Fitting a nanobody to a Tat pathway signal sequence domain protein

The surface this nanobody covers is mostly a run of strands, flanked by loops, where aromatic and aliphatic side chains lie among charged ones. It belongs to the target, a Tat pathway signal sequence domain protein from Hyphomicrobiaceae.

Target sequence: MLLLGLGTAVAEEGNIAIELNKLEAHDKDCRAYFVIDNKNDNSYETLKLDIVLFRPDGVIGQRFAVELAPLKAKKRTVKLFDVAGTACDEVGSFLINEVLECKADSGEVSDCLQDISVSSRTDNQLTK

Starting nanobody: EVQLVESGGGLVQAGGSLRLSCVASGIKYVFFGAAWYRQPPGNERDWVATIDLFGTRYADSVKGRFTVSRDNAKNTLYLQMNSLEPEDTATYYCWDYLINIWGQGTLVTVSS

Predicted structure:
Amino acid sequence: MLLLGLGTAVAEEGNIAIELNKLEAHDKDCRAYFVIDNKNDNSYETLKLDIVLFRPDGVIGQRFAVELAPLKAKKRTVKLFDVAGTACDEVGSFLINEVLECKADSGEVSDCLQDISVSSRTDNQLTK
Amino acid sequence: EVQLVESGGGLVQAGGSLRLSCVASGIKYVFFGAAWYRQPPGNERDWVATIDLFGTRYADSVKGRFTVSRDNAKNTLYLQMNSLEPEDTATYYCWDYLINIWGQGTLVTVSS
Repeated sequence: MLLLGLGTAVAEEGNIAIELNKLEAHDKDCRAYFVIDNKNDNSYETLKLDIVLFRPDGVIGQRFAVELAPLKAKKRTVKLFDVAGTACDEVGSFLINEVLECKADSGEVSDCLQDISVSSRTDNQLTK
Repeated sequence: EVQLVESGGGLVQAGGSLRLSCVASGIKYVFFGAAWYRQPPGNERDWVATIDLFGTRYADSVKGRFTVSRDNAKNTLYLQMNSLEPEDTATYYCWDYLINIWGQGTLVTVSS
């Protein structure tokens, strides 16, 4: 009898799903489109992320903060972010290095990184 | 509602200096992530400098000549521009990229 109910330390299925949907040239910057699907019953007033951008060769290129809120409960939101001073062919991948601030309508939330899942529809990875 | 208003632009001779200010008006505003962009006449908007929680960054063309800073007690972002060149002629915009608000711009003209 073999039951594979492991105590997976599953990163919980992220109830805040962040998808890198598209990269698009905008002036001399690269515009990133993020689709955020908030599957929680909470709305979020603040979700600030520490983002590291890697060049295509894997070397760190930039580090910046982004704000994804407001995010309504049970709703998808599109956020656009221009990567300053960077053309799209200079983008390799993005890493969510840390959650800098996470505040729901119920108050501060201390483990938002665990509740985030990431994906990409592009050739460029989004990881956490 | 928050509005950003740039000031400090004008006509200056090459080699001169200017300090631009970007004042945020509105209730309880603090700059956490902001940038300066410039748009030369007839050209695309171009990134100049960023200041955020991780420090400052500069475009190569201005590094060593320009300094971005902020005074959150005054809700003000600054761009100190030294050793100005005619190629620095542009309309300069401030941008709070965490709340995605732009100022209306201030014109800097550097004469040769």

All structures and binding outcomes here are computer predictions, not measurements. Each step makes one mutation in the best binder so far, called the incumbent, and compares the two. Numbering is sequential along each chain and follows no antibody scheme.

Is the binder improved by L98F, which replaces a CDR3 leucine resting against target Val66 and Glu67? It appears not; predicted binding worsens. The variant has no reliable pose to inspect, but a rigid ring may be too bulky here.

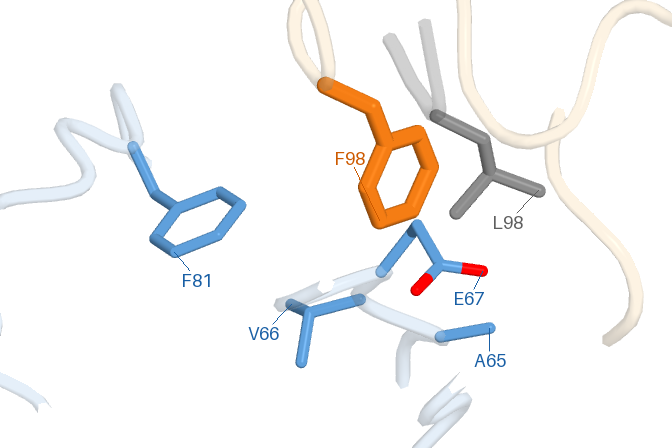
L98F near target Ala65, Val66, Glu67 and Phe81, with the old side chain gray, the new one orange and target residues blue. In every panel, a dashed line is a polar contact in that particular model; the text follows the consensus of the predictions, so the two can differ.

Phe54 in CDR2 touches target Asp50, Arg63, Phe64 and Ala65. Might F54Y be expected to bind more poorly? Yes, much poorer binding is expected. Its placement is uncertain, though the added hydroxyl may be costly to bury without a partner.

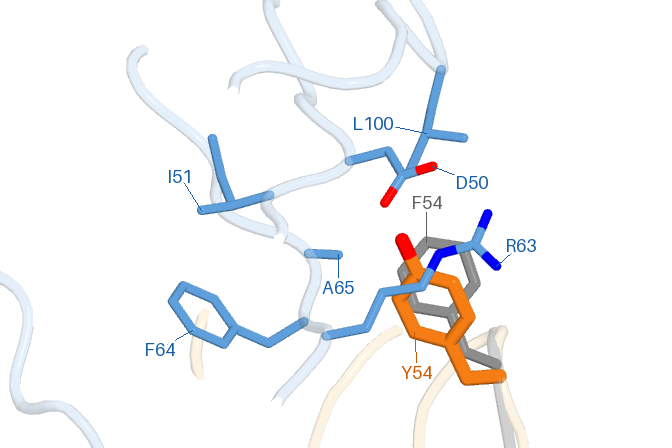
F54Y laid onto the earlier pose, near target Asp50, Arg63, Phe64 and Ala65.

Can binder Leu98, beside target Val66 and Glu67, take the mutation L98V without losing binding? No, predicted binding drops sharply. No dependable pose emerges; perhaps the shorter, beta-branched valine cannot reach the surface that leucine covers.

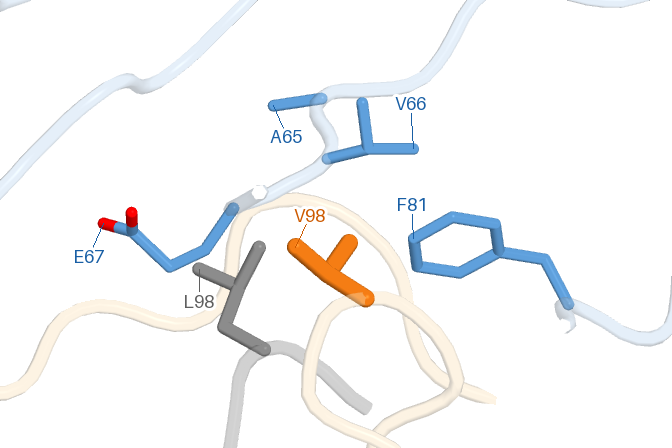
L98V beside target Ala65, Val66, Glu67 and Phe81.

Arg57 in CDR2 lies against target Gln62 and hydrogen bonds to it. True or false: R57T and the incumbent bind about equally? False; the variant is predicted to bind far worse. Its contacts are unresolved, but losing arginine's reach or charge could be responsible.

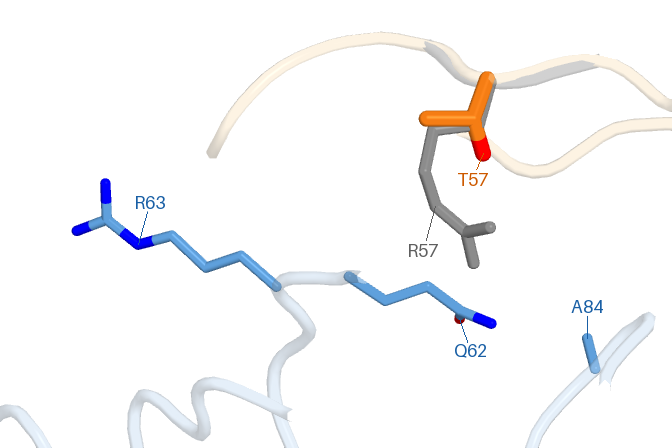
R57T laid onto the earlier pose, near target Gln62, Arg63 and Ala84.

Tyr97 in CDR3 leans on target Phe81. Does Y97D weaken or strengthen binding? It weakens predicted binding, leaving no trustworthy pose. A short, charged side chain probably suits this nonpolar neighbor poorly.

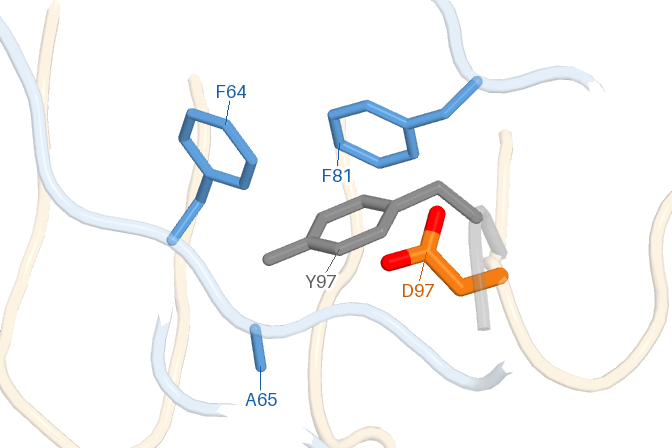
Y97D laid onto the earlier pose, near target Phe64, Ala65 and Phe81.

Is the binder improved by R57D, which reverses the charge of the residue touching target Gln62? It appears not; computed binding is far worse, and the pose is unsettled. Like threonine, aspartate lacks both length and positive charge, so either could matter.

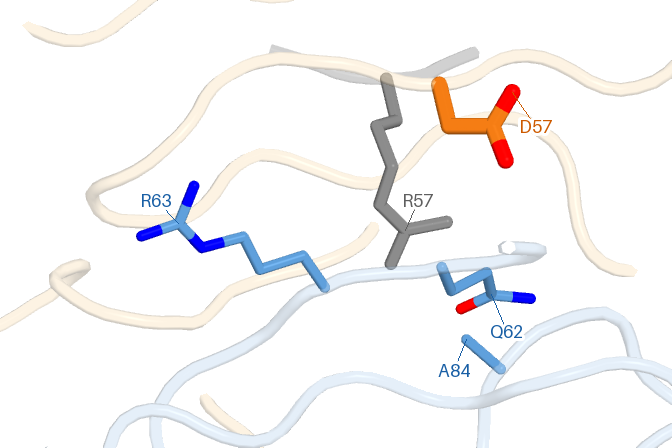
R57D beside target Gln62, Arg63 and Ala84.

Asp52 in CDR2 only grazes target Arg63, Phe64 and Ala65. Might D52N bind more poorly? Yes, far poorer binding is expected. There is no firm pose, but since asparagine is nearly the same size, the negative charge near target Arg63 may be what counts.

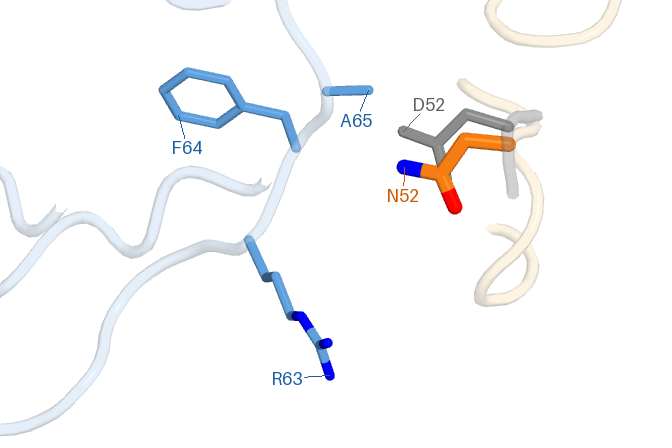
D52N laid onto the earlier pose, near target Arg63, Phe64 and Ala65.

Can Y97M replace the binder ring that meets target Phe81 without costing binding? No, predicted binding falls steeply. The new contacts cannot be assigned, but the result suggests that nonpolar character alone is insufficient here.

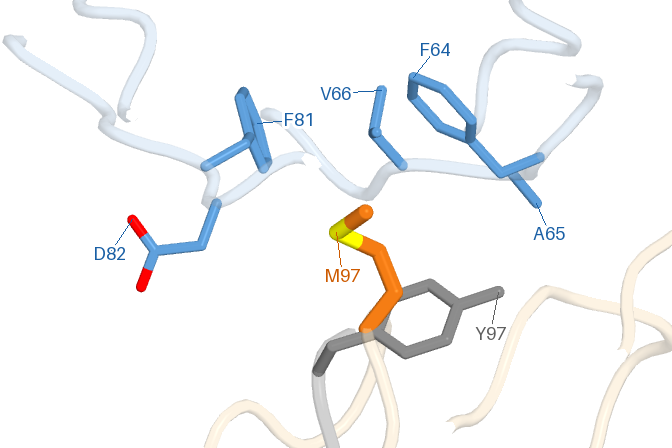
Y97M beside target Phe64, Val66, Phe81 and Asp82.

Gly33 in CDR1 makes no consistent contact with the target. True or false: G33S and the incumbent bind about equally? False; the variant is predicted to bind far better and becomes the incumbent. Ser33 meets target Phe64 and hydrogen bonds to the backbone of target Ala65, plausibly fastening the loop to that strand.

Other contacts shift too. Binder Asp52 and Leu53 settle against target Arg63, binder Tyr37 reaches target Ala84, and binder Phe54 leaves target Asp50, Phe64 and Ala65.

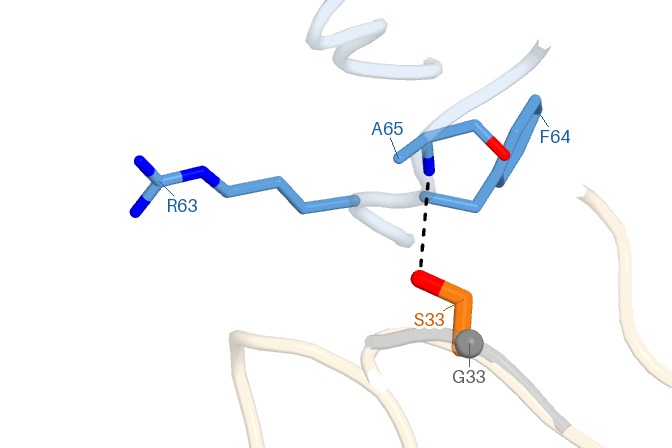
G33S near target Arg63, Phe64 and Ala65, with the old binder laid onto the new pose.

Binder Tyr97 now touches target Phe64, Phe81 and Ala84, and hydrogen bonds to the Ala84 backbone. Does Y97Q weaken or strengthen binding? Neither; predicted binding is about steady, and tyrosine stays. Glutamine still meets target Phe64 and bonds to the backbone of target Asp82, while binder Leu98 gains a backbone hydrogen bond with target Glu67. These bonds may offset the missing ring.

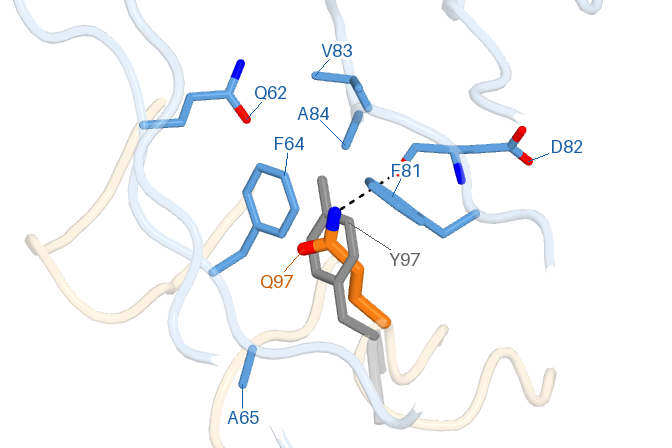
Y97Q among target Phe64, Phe81, Asp82 and Ala84.

Is the binder improved by Y29D, at a CDR1 tyrosine with no lasting target contact? It appears not; computed binding hardly changes, and the mutation is not kept. Aspartate also finds no regular partner, which probably explains the indifference.

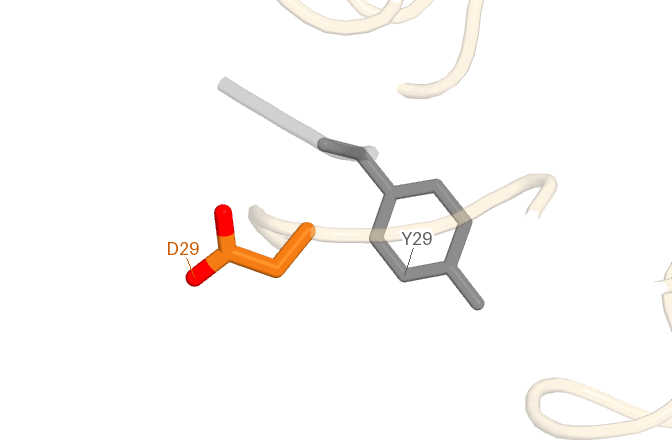
Y29D, with no target residue close enough to draw.

Binder Leu98 now sits against target Lys48, Ala65, Val66 and Glu67. Might L98T bind more poorly? Yes, much poorer binding is expected. Threonine keeps target Lys48 and bonds to the Ala65 backbone, but loses Val66 and Glu67. Together with the phenylalanine and valine results, this suggests that leucine's particular shape matters.

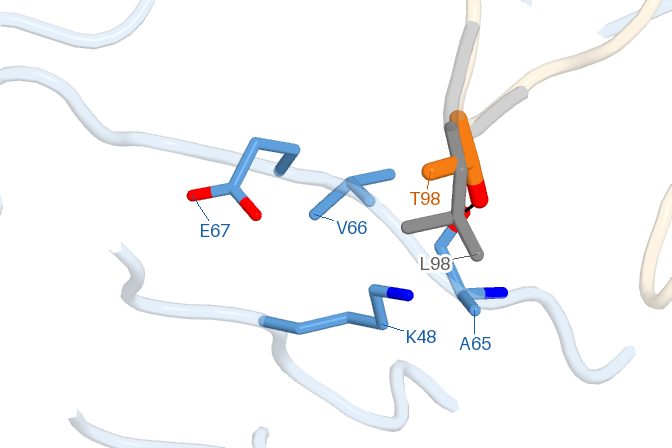
L98T beside target Lys48, Ala65, Val66 and Glu67.

Gly55 in CDR2 has no stable contact with the target. Can G55E be made without losing binding? No, predicted binding drops heavily. Glutamate just brushes target Gly61, and binder Arg57 loses its hydrogen bond to target Gln62. These small changes do not fully explain the result; the loop may need a conformation that glycine allows.

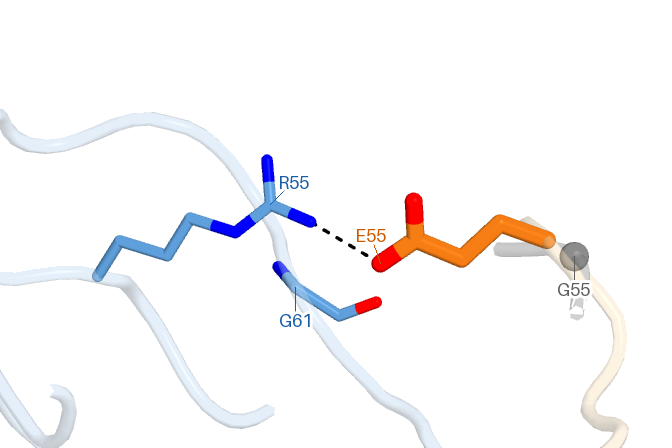
G55E near target Arg55 and Gly61, with the old binder laid onto the new pose.

In the incumbent, Arg57 hydrogen bonds to target Gln62 and to the backbone of target Ala84 and Gly85. True or false: R57Q binds about equally well? False; it is modelled as far worse. Glutamine only skims target Gly61 and Gln62. All the replacements tried here are shorter and lack positive charge, so arginine's long, bond-donating side chain seems important.

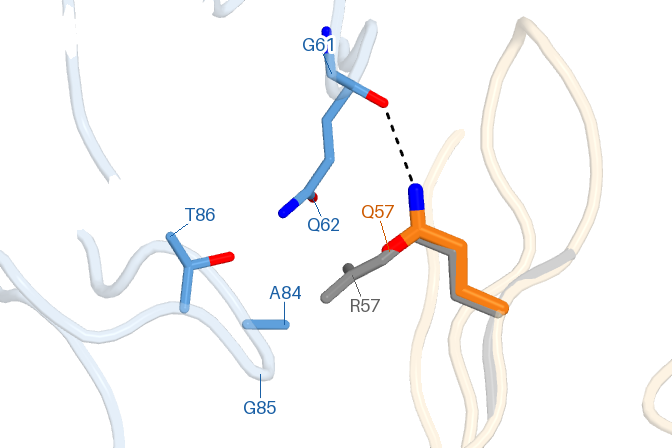
R57Q near target Gly61, Gln62, Ala84 and Gly85.

Thr50 in CDR2 makes only glancing contact with target Ala84. Does T50L weaken or strengthen binding? Neither; the prediction is about level, and the incumbent stands. Leucine reaches target Gln62 and Ala84, while Gln62 trades its hydrogen bond with binder Arg57 for one with binder Tyr97. The added packing may be too modest to matter.

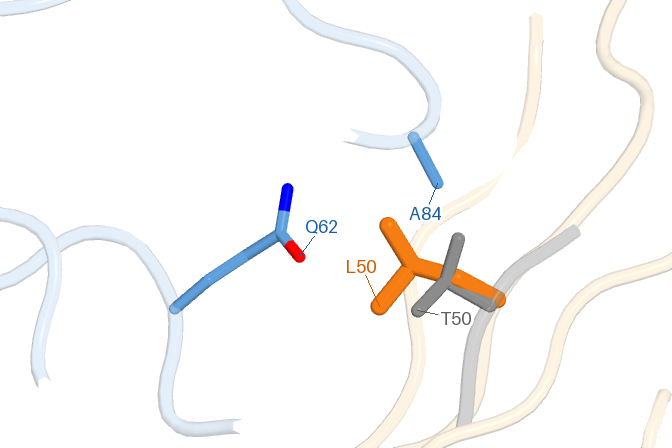
T50L beside target Gln62 and Ala84.

With Ser33 present, binder Asp52 rests on target Arg63 and hydrogen bonds to its backbone. Is this binder improved by D52N? It appears not; predicted binding is again far worse, with no credible pose. The same result in both backgrounds suggests a need for the carboxylate itself.

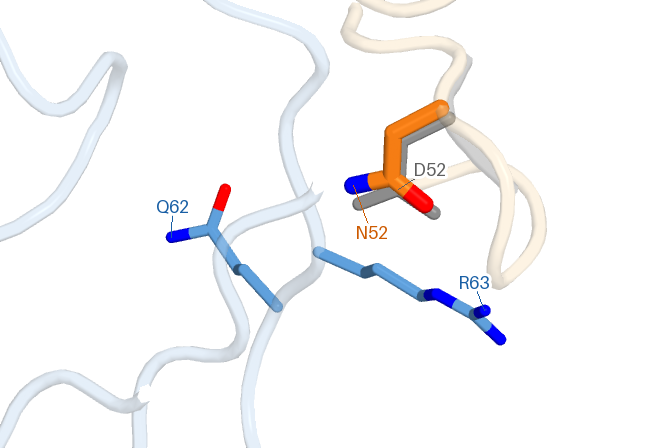
D52N beside target Gln62 and Arg63.

Might T50W, which puts a large ring where binder Thr50 grazes target Ala84, be expected to bind more poorly? No; it is predicted to bind better and becomes the incumbent. Tryptophan covers target Gln62 and Ala84, as leucine does, but also reaches Phe64. Binder Phe32 gains contact with target Asp50, Arg63 and Phe64. The broader ring probably fills space that threonine and leucine leave open.

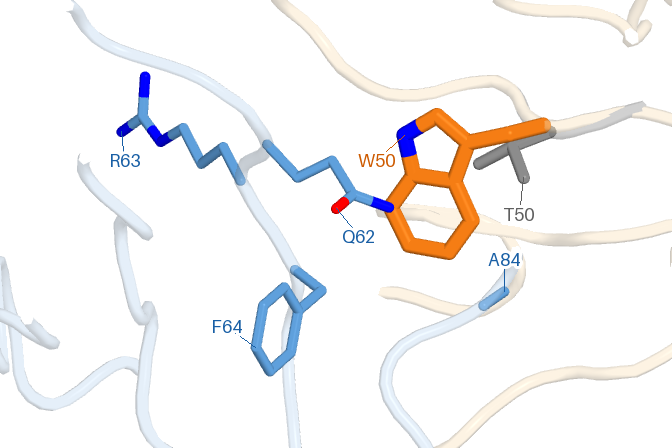
T50W among target Gln62, Arg63, Phe64 and Ala84.

Binder Phe54 now nestles against target Val52, Ile60, Gln62 and Arg63. Can F54W be made without losing binding? No, computed binding drops sharply, so phenylalanine stays. Tryptophan loses target Gln62 while keeping the other neighbors. As with tyrosine earlier, the position seems intolerant of an enlarged aromatic side chain.

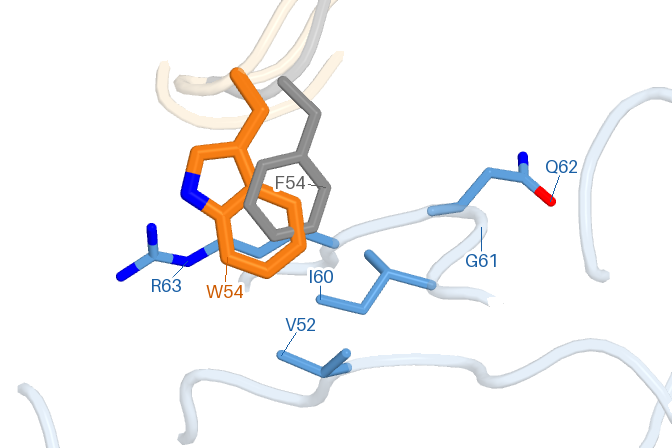
F54W beside target Val52, Ile60, Gln62 and Arg63.

The best design overall carries G33S and T50W and is predicted to bind far better than the starting nanobody.

Final sequence: EVQLVESGGGLVQAGGSLRLSCVASGIKYVFFSAAWYRQPPGNERDWVAWIDLFGTRYADSVKGRFTVSRDNAKNTLYLQMNSLEPEDTATYYCWDYLINIWGQGTLVTVSS

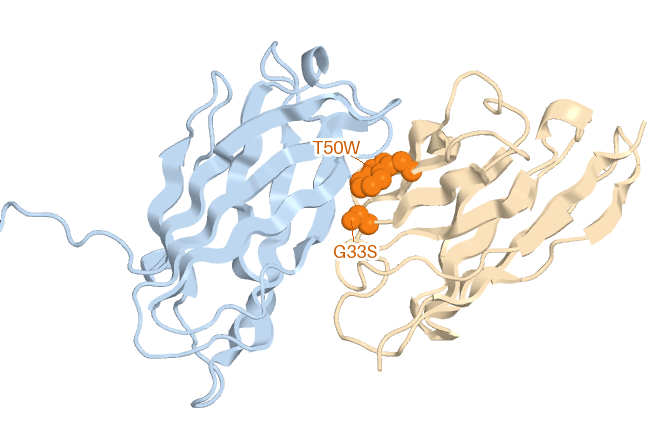
The whole final complex, with the target pale blue, the binder pale orange and the G33S and T50W side chains as orange spheres.

The predictions favor a binder that grips the target's backbone while surrounding its Phe64. On the binder, that means a small hydrogen-bonding serine at 33 for target Ala65, aspartate at 52 for target Arg63, and a long arginine at 57 for target Ala84 and Gly85. Packing is best served by a broad tryptophan at 50, phenylalanine at 54 and leucine at 98. Position 97 appears to want reach with a polar tip, supplied by tyrosine or, with Ser33 present, glutamine. The framework adds a Tyr37 hydrogen bond to target Asp29, an Asp46 salt bridge to target Lys28 and Trp47 contact with target Ala84 and Gly85, though no step tests these.

The predictions argue against neutralizing binder Asp52, shortening Arg57, enlarging Phe54, reshaping Leu98, placing glutamate at 55, or placing aspartate or methionine at 97. They favor keeping those fitted side chains and adding contact where the binder leaves room near target Phe64.